The target is a plasmid stabilization protein from Alphaproteobacteria.

Target sequence: MPRILRRPLFVEDLYATWTFIASDNESAANHLLSELEDRYRMLAELPQLGTRRFNRYPSLRLFPFRRYLIIYQPLDTGDGIELIRLLHAARDYRRFFDD

Starting antibody Fv, numbered sequentially along each chain: VH: QVQLVQSGAEVKKPGSSVKVSCKASGYTFDDLNISWVRQAPGQGLEYLGIIFPIYDFANYNEKFKGRVTITADKSTSTAYMELSSLRSEDTAVYYCARIIVKDDSSGLGTAVWGQGTMVTVSS VL: DVVMTQSPLSLPVTLGQPASISCRSSQSVEELEGIKMLYWFQQRPGQSPRRLIYEVSNRDSGVPDRFSGSGSGTDFTLKISRVEAEDVGVYYCMQLDKTPHTFGQGTKLEIK

Predicted structure:
Amino acid sequence: MPRILRRPLFVEDLYATWTFIASDNESAANHLLSELEDRYRMLAELPQLGTRRFNRYPSLRLFPFRRYLIIYQPLDTGDGIELIRLLHAARDYRRFFDD
Amino acid sequence: QVQLVQSGAEVKKPGSSVKVSCKASGYTFDDLNISWVRQAPGQGLEYLGIIFPIYDFANYNEKFKGRVTITADKSTSTAYMELSSLRSEDTAVYYCARIIVKDDSSGLGTAVWGQGTMVTVSS
Amino acid sequence: DVVMTQSPLSLPVTLGQPASISCRSSQSVEELEGIKMLYWFQQRPGQSPRRLIYEVSNRDSGVPDRFSGSGSGTDFTLKISRVEAEDVGVYYCMQLDKTPHTFGQGTKLEIK
Repeated sequence: MPRILRRPLFVEDLYATWTFIASDNESAANHLLSELEDRYRMLAELPQLGTRRFNRYPSLRLFPFRRYLIIYQPLDTGDGIELIRLLHAARDYRRFFDD
Repeated sequence: QVQLVQSGAEVKKPGSSVKVSCKASGYTFDDLNISWVRQAPGQGLEYLGIIFPIYDFANYNEKFKGRVTITADKSTSTAYMELSSLRSEDTAVYYCARIIVKDDSSGLGTAVWGQGTMVTVSS
Repeated sequence: DVVMTQSPLSLPVTLGQPASISCRSSQSVEELEGIKMLYWFQQRPGQSPRRLIYEVSNRDSGVPDRFSGSGSGTDFTLKISRVEAEDVGVYYCMQLDKTPHTFGQGTKLEIK
């Protein structure tokens, strides 16, 4: 089975996202987590699906999902992915990487 | 290594407000999720709330019903907690803390507590 | 609110002996994508708290391997395999699964 590693900031992003949505609708927040997990699993099987958009970080890939961006990279060992960030709205993602 | 440095001790009268600052030091990305926790003398820990700067959103313990306001300044990596309508039972050490983070020894994953700010409410 | 109940509240222990602290939640601590948001903190006398264990069972860097955490659902345990003098202090569990986040009452560990 492909490996899915999570960087510390990804875990914080995930928690922040869940808490923000759950403050209004916990069921919707939990549903989003389920859909995100399906996307991580898919990306772990096919790491090339995301788009490379970071000139200064060529291994990073971006995969959009609803109002969110999954920032990840394939593992050097070829057996999975590392989840880097979970960001809201594509228009703001460059400030997190100073592109 | 991330450190949280809080503002100094305060003595306040009942009915006034206090604003405690919490400055993160060290080099990090601009997203710090900061929890606020207090401890009355001889008592346990009590959660006040958390700020998520990426969403400009704070989540609060409802026990404090509109008396607590938590904000952040992303440009200075400083969080603030303001407690209004102070009462004697608000006398406590107030802590800011980065708690949620996964520790992977990278330095970015370090959980840390501020040194605490003693707030004394007395007439 | 999720109520976290610790047992015992006072724990006198002989040096070198094991210690065990129970934390029970009033509601099941659910997983956030396989991550159980149940944490343990140590507060030594006169100091700020520090995190010992995150996500039920993971030790923070610099925490001795004599500390271990376990549990699921509503029942969680912190164990110290061999208590040392430096372990004196108050231990808190905390759930971060539901807001507001809540702590247990604390367990004061003392050397007898």

Every structure and outcome here comes from computational prediction, not from measurement.

Q: How does the starting design respond to heavy N33R, heavy F57Y and light D97E together?

A: This variant ranks far worse, so the start remains the working design. Originally, heavy Phe57 in CDR-H2 lies against target Thr19, Phe20 and Ser23, while heavy Asn33 grazes target Glu12 and Ala16, and light Asp97 grazes target Trp18. The variant cannot be placed reliably on the target, so its contacts offer no explanation.

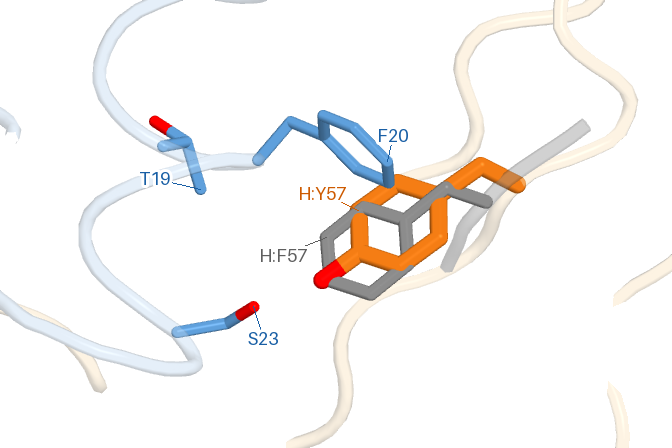
Heavy F57Y is laid onto the earlier pose beside target Thr19, Phe20 and Ser23, with the old side chain gray, the new one orange and the target's residues blue. Each close-up shows one of several predicted models, with close polar atoms joined by dashes; the text goes by what most predictions agree on, which may be fewer bonds.

Q: What does light E33N do in CDR-L1?

A: It is predicted to strengthen binding and enters the working design. Light Glu33 forms a salt bridge with target Arg6 and rests against target Leu14, Leu33 and Tyr40. Asparagine gives up the salt bridge, keeps the packing and adds a hydrogen bond to the backbone of target Leu33. A short, neutral amide may suit this largely hydrophobic patch better than a charge.

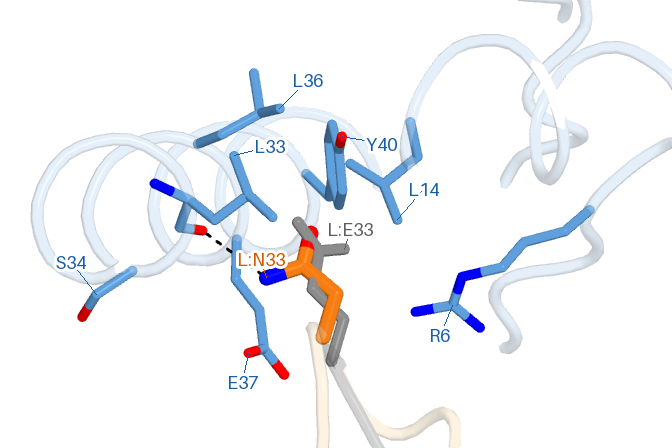
Light E33N is shown with target Arg6, Leu14, Leu33 and Tyr40.

Q: What follows from pairing heavy F52L with light T99L?

A: The pair is computed to be strongly favorable, and both replacements are kept. In CDR-H2, heavy Leu52 retains the phenylalanine's contacts with target Ala16 and Thr19 but trades Tyr15 for Phe20. In CDR-L3, light Thr99 has no lasting contact, whereas leucine reaches target Trp18, Thr19 and Ala22. Heavy Asn33 and Asn59 also gain hydrogen bonds to target Glu12 and Ser23, respectively, though some packing elsewhere is lost. Added nonpolar coverage of the helix plausibly contributes, but the two replacements are not separated here.

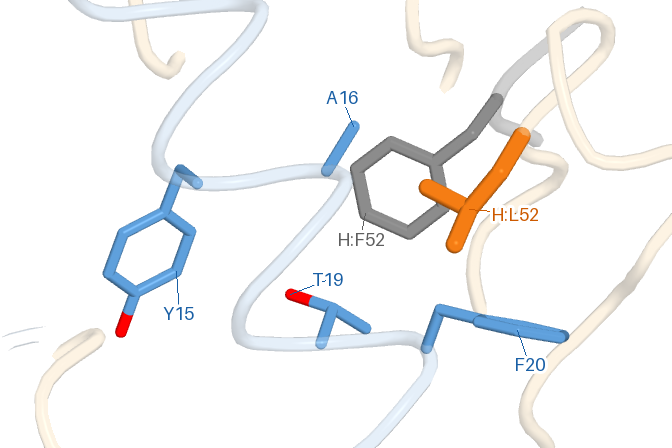
Heavy F52L is shown with target Tyr15, Ala16, Thr19 and Phe20.

Q: How do heavy L52Q and light E55L compare with the working design?

A: They rank about the same and are not adopted. Heavy Gln52 still meets target Ala16 and Thr19 but leaves Phe20, and light position 55 in CDR-L2 loses a faint contact with target Val11. Target Tyr15 gains packing from heavy Asn33 and Ile50 while losing its hydrogen bond to the light Leu96 backbone. These gains and losses may cancel.

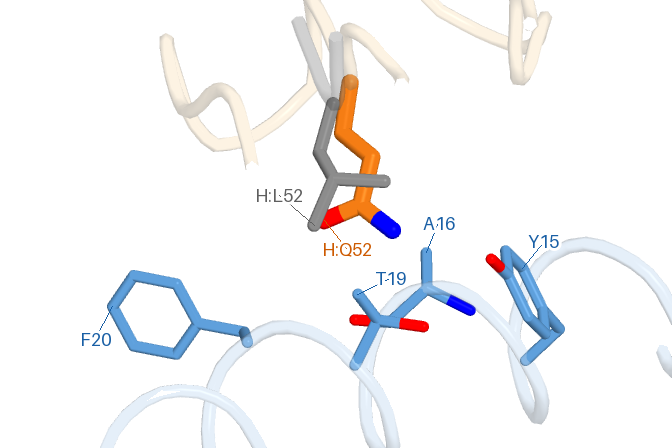
Heavy L52Q appears beside target Tyr15, Ala16, Thr19 and Phe20.

Q: What happens with heavy N33Y, heavy D104Y and light G34D?

A: Binding is predicted to weaken greatly, and the variant is dropped. In CDR-H1, heavy Tyr33 lies against target Glu12 and Ala16 without the asparagine's hydrogen bonds to Glu12. In CDR-H3, heavy Tyr104 only brushes target Pro8, which the aspartate packs against. Light Asp34 gains a salt bridge with target Arg6 but sits near the like charge of target Glu37. The whole pose shifts, making blame hard to assign.

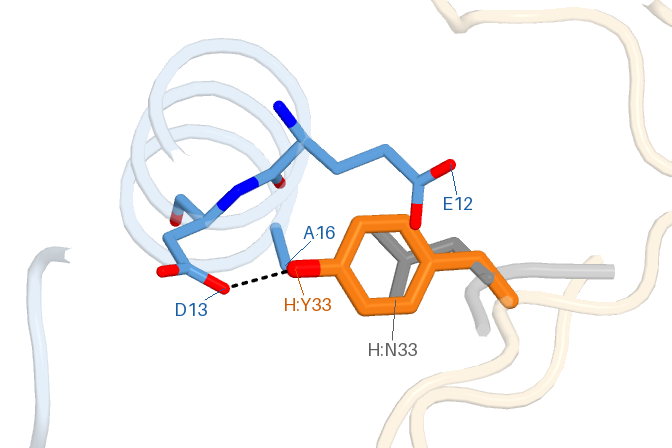
Heavy N33Y is shown with target Glu12, Asp13 and Ala16.

Q: What is the effect of light N33Q, which lengthens the side chain by one carbon?

A: It is expected to hurt, so asparagine stays. Glutamine adds packing against target Leu33 and Glu37 and a hydrogen bond to target Tyr40. However, the bond from its own backbone to Glu37 disappears, and heavy Asn33 stops packing against target Glu12. The longer amide may seat the loop less well despite its new contacts.

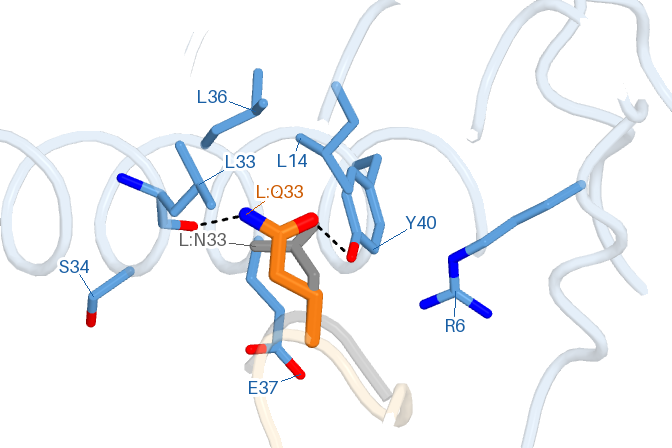
Light N33Q appears among target Arg6, Leu14, Leu33, Glu37 and Tyr40.

Q: How does heavy N33F fare alone?

A: It ranks far worse and is set aside. Phenylalanine touches target Glu12, Tyr15 and Ala16, but the hydrogen bonds between heavy Asn33 and target Glu12 are gone. This isolated replacement suggests that a bulky ring is a poor substitute for a small polar group here.

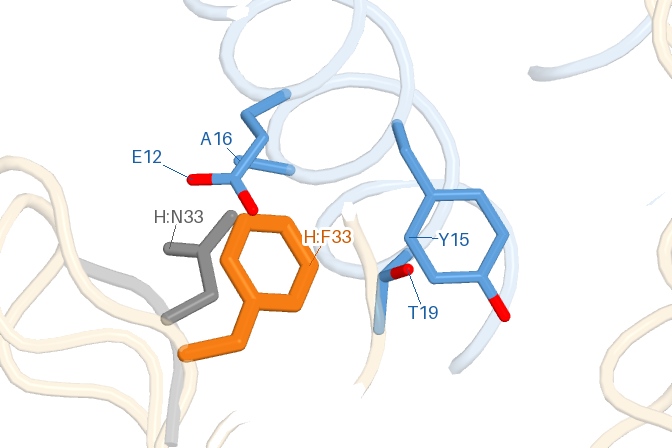
Heavy N33F is shown with target Glu12, Tyr15, Ala16 and Thr19.

Q: What comes of heavy T110S with light L99T?

A: The combination is computed to be unfavorable and is not kept. Neither residue at heavy position 110 holds a contact with the target. Light Thr99 keeps target Trp18 but lacks the leucine's reach to Thr19 and Ala22, and the hydrogen bonds gained earlier by heavy Asn33 and Asn59 are lost. This points to light Leu99 as useful, although an indirect effect of the serine remains possible.

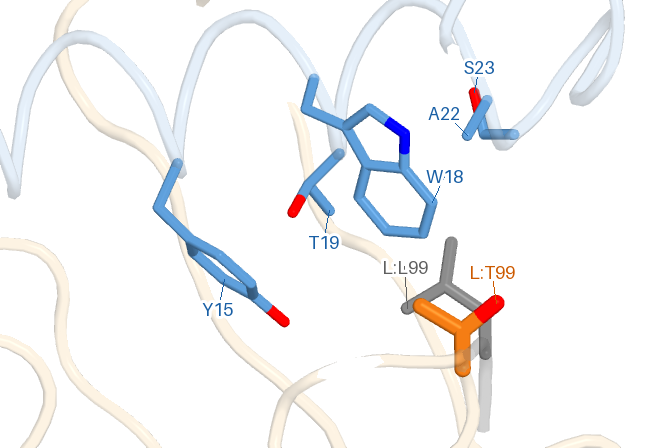
Light L99T appears beside target Trp18, Thr19 and Ala22.

Q: What do heavy V101H and heavy G109M do in CDR-H3?

A: They are predicted to weaken binding, leaving the working design unchanged. Heavy Val101 contacts target Pro8 and Glu12, while histidine keeps only Glu12. Heavy Met109 lies against target Pro8 and Leu9, where glycine just skims Pro8. With packing both gained and lost, the contacts do not clearly explain the result.

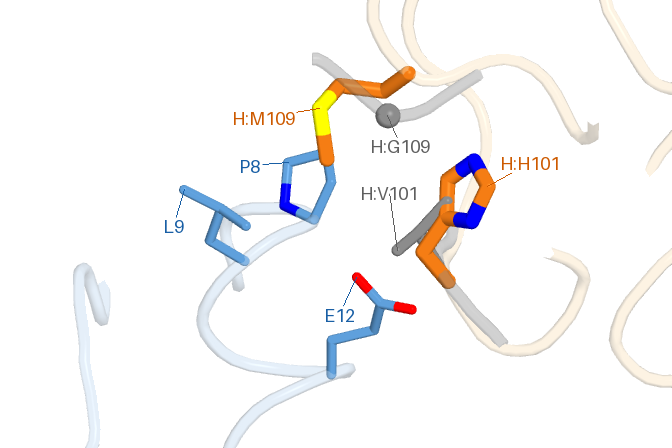
Heavy V101H and G109M are shown with target Pro8, Leu9 and Glu12.

Q: What about heavy I100T in the same loop?

A: This variant ranks worse, and isoleucine is retained. Both side chains meet target Tyr15, and threonine adds a hydrogen bond to target Glu12. Meanwhile, heavy Asn33 exchanges the bond from its backbone to Glu12 for one from its side chain. The new polar contacts may not repay the loss of nonpolar bulk beside the tyrosine ring.

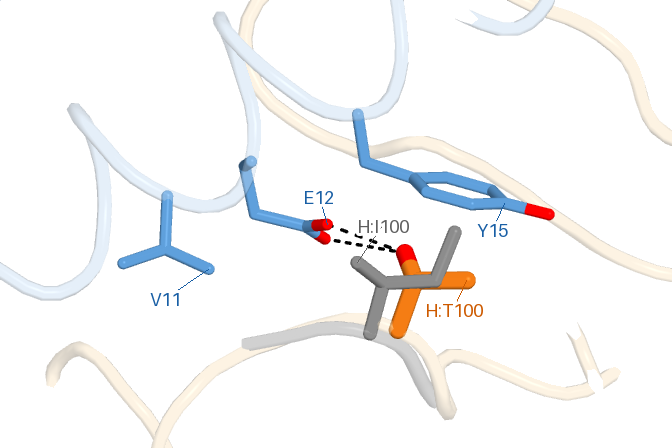
Heavy I100T appears with target Val11, Glu12 and Tyr15.

Q: How do heavy Y55E, F57S and V101A fare together?

A: They are expected to hurt badly, and none is kept. In the working design, heavy Tyr55 covers target Ala16, Thr17 and Phe20 and hydrogen-bonds to Thr17. Heavy Phe57 meets target Phe20 and Ser23, and heavy Val101 meets target Pro8 and Glu12. No trustworthy pose emerges for the variant, so removal of the rings around target Phe20 is only a possible cause.

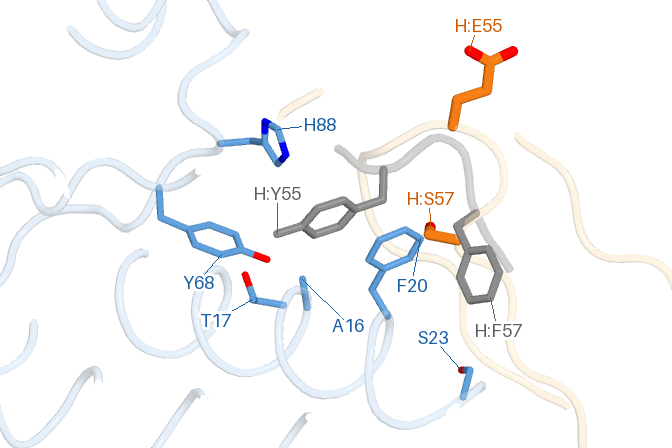
Heavy Y55E and F57S are laid onto the earlier pose near target Ala16, Thr17, Phe20 and Ser23.

Q: What happens when heavy L52H accompanies light N33Q?

A: The result is computed to be strongly unfavorable, and the working design stands. Heavy His52 contacts target Tyr15 in place of Phe20, and light Gln33 again lacks the backbone hydrogen bond to target Glu37. Heavy Asp30 loses a salt bridge with target Arg91, and heavy Asn33 loses part of its contact with target Glu12. The drop exceeds that of light N33Q alone, suggesting that histidine adds a cost.

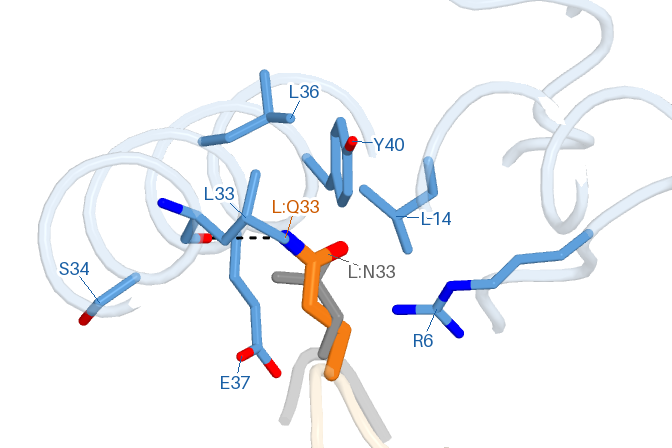
Light N33Q is shown with target Arg6, Leu14, Leu33, Glu37 and Tyr40.

Q: Where do heavy D31F and light N33I lead?

A: The variant ranks worse and is discarded. Heavy Asp31 in CDR-H1 forms a salt bridge with target Arg85, but in a shifted pose phenylalanine meets target Leu14, Tyr15 and Trp18 instead. Light Ile33 leaves the asparagine's site for target Phe54, Leu60, Ile71 and Phe96. Exchanging polar anchors for hydrophobic groups may let the antibody settle in a different arrangement.

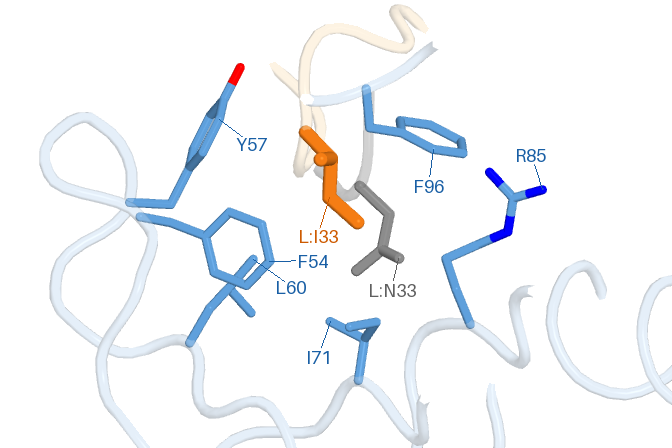
Light N33I is shown near target Phe54, Leu60, Ile71 and Phe96, with the old binder laid onto the new pose.

Q: What is the effect of heavy F57I with light M37L?

A: Predicted binding weakens sharply, so neither is adopted. Heavy Ile57 keeps target Phe20 but loses Ser23, and light Leu37 touches target Tyr15 as methionine does. Elsewhere, heavy Leu52 leaves target Phe20, and the light Leu96 backbone loses its hydrogen bond to target Tyr15. Both replacements are hydrophobic, so shape probably matters at one or both sites.

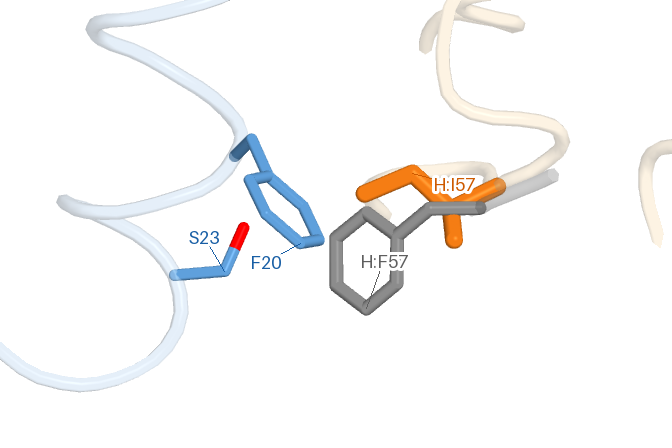
Heavy F57I appears beside target Phe20 and Ser23.

Q: How does heavy N33Y do alongside heavy R98H?

A: The pair ranks far worse and is left out. Heavy Tyr33 again lacks the asparagine's hydrogen bonds to target Glu12. In CDR-H3, the salt bridge from heavy Arg98 to that glutamate becomes a hydrogen bond from histidine, and heavy Lys102 loses its bond to the target Arg6 backbone. Poorer polar pairing around Glu12 is a likely reason.

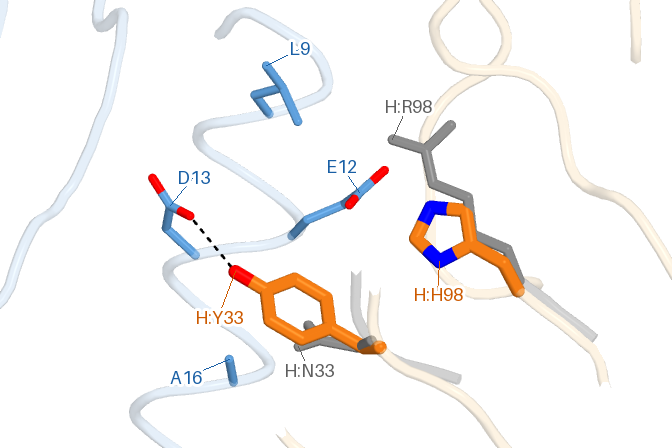
Heavy N33Y and R98H are shown with target Leu9, Glu12, Asp13 and Ala16.

Q: What do heavy L32Y, light L32F and light D97S do together?

A: They are expected to help, and all three join the working design. Heavy Leu32 in CDR-H1 hardly reaches target Glu12, whereas tyrosine rests against both Leu9 and Glu12. In CDR-L1, light Phe32 extends the leucine's contact with target Leu33 to Leu14, Tyr15 and Trp18. Light position 97 stays peripheral. Heavy Asn33 loses hydrogen bonds to target Glu12, but the heavy Val101 backbone gains one. The rings may fill spare room along the helix, though no replacement can be credited alone.

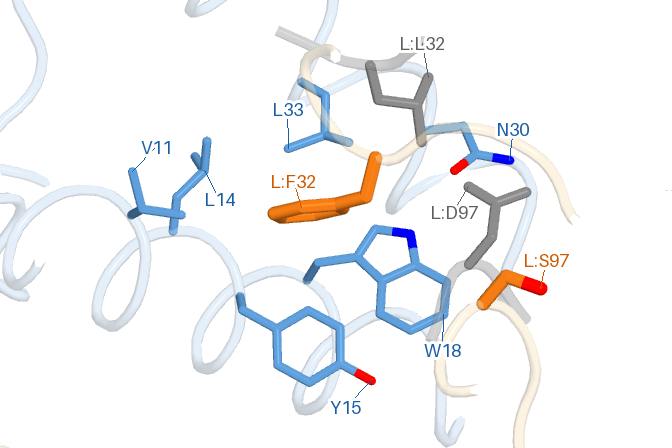
Light L32F and D97S appear with target Leu14, Tyr15, Trp18 and Leu33.

Q: Which design ranks best overall?

A: It is the one carrying heavy L32Y and F52L with light L32F, E33N, D97S and T99L. It ranks far better than the start, and its interface is predicted with confidence.

Final design: VH: QVQLVQSGAEVKKPGSSVKVSCKASGYTFDDYNISWVRQAPGQGLEYLGIILPIYDFANYNEKFKGRVTITADKSTSTAYMELSSLRSEDTAVYYCARIIVKDDSSGLGTAVWGQGTMVTVSS VL: DVVMTQSPLSLPVTLGQPASISCRSSQSVEEFNGIKMLYWFQQRPGQSPRRLIYEVSNRDSGVPDRFSGSGSGTDFTLKISRVEAEDVGVYYCMQLSKLPHTFGQGTKLEIK

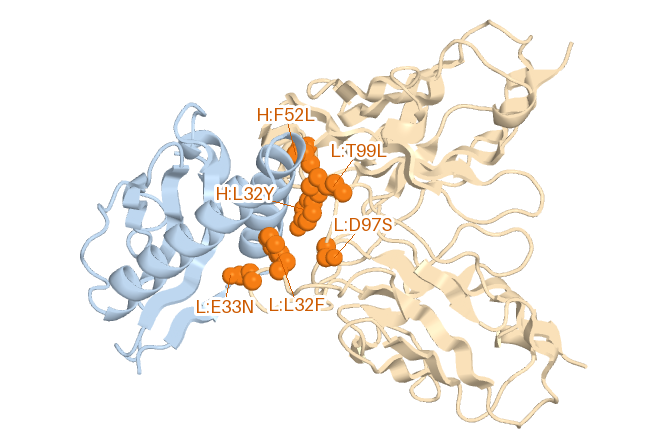
The final complex is shown with the target pale blue, the binder pale orange and the side chains that differ from the start as orange spheres.

Q: What does this target want from a binder?

A: The predictions favor well-fitted nonpolar coverage of the target's helical stretch from Pro8 to Ser23. On the light chain, that means aromatic Phe32 against target Leu14, Tyr15 and Trp18, aliphatic Leu99 against target Trp18, Thr19 and Ala22, and Met37 beside target Tyr15. On the heavy chain, it means Leu52 and the rings of Tyr55 and Phe57 around target Phe20, with Tyr32, Ile100 and Val101 along target Leu9, Glu12 and Tyr15. Many of these preferences rest on combined replacements.

The favored polar anchors are salt bridges from heavy Asp31 to target Arg85 and from light Lys98 to target Glu26, plus hydrogen bonds to target Tyr15 from light His101 and the light Leu96 backbone. At position 33 of each chain, small, neutral asparagine ranks best among the residues tried.

The predictions argue against bulk at heavy position 33, a longer or charged side chain at light position 33, and threonine at heavy position 100. Less directly, they discourage removing the rings at heavy positions 55 and 57. Extra contacts are not expected to help reliably when they displace existing hydrogen bonds or packing.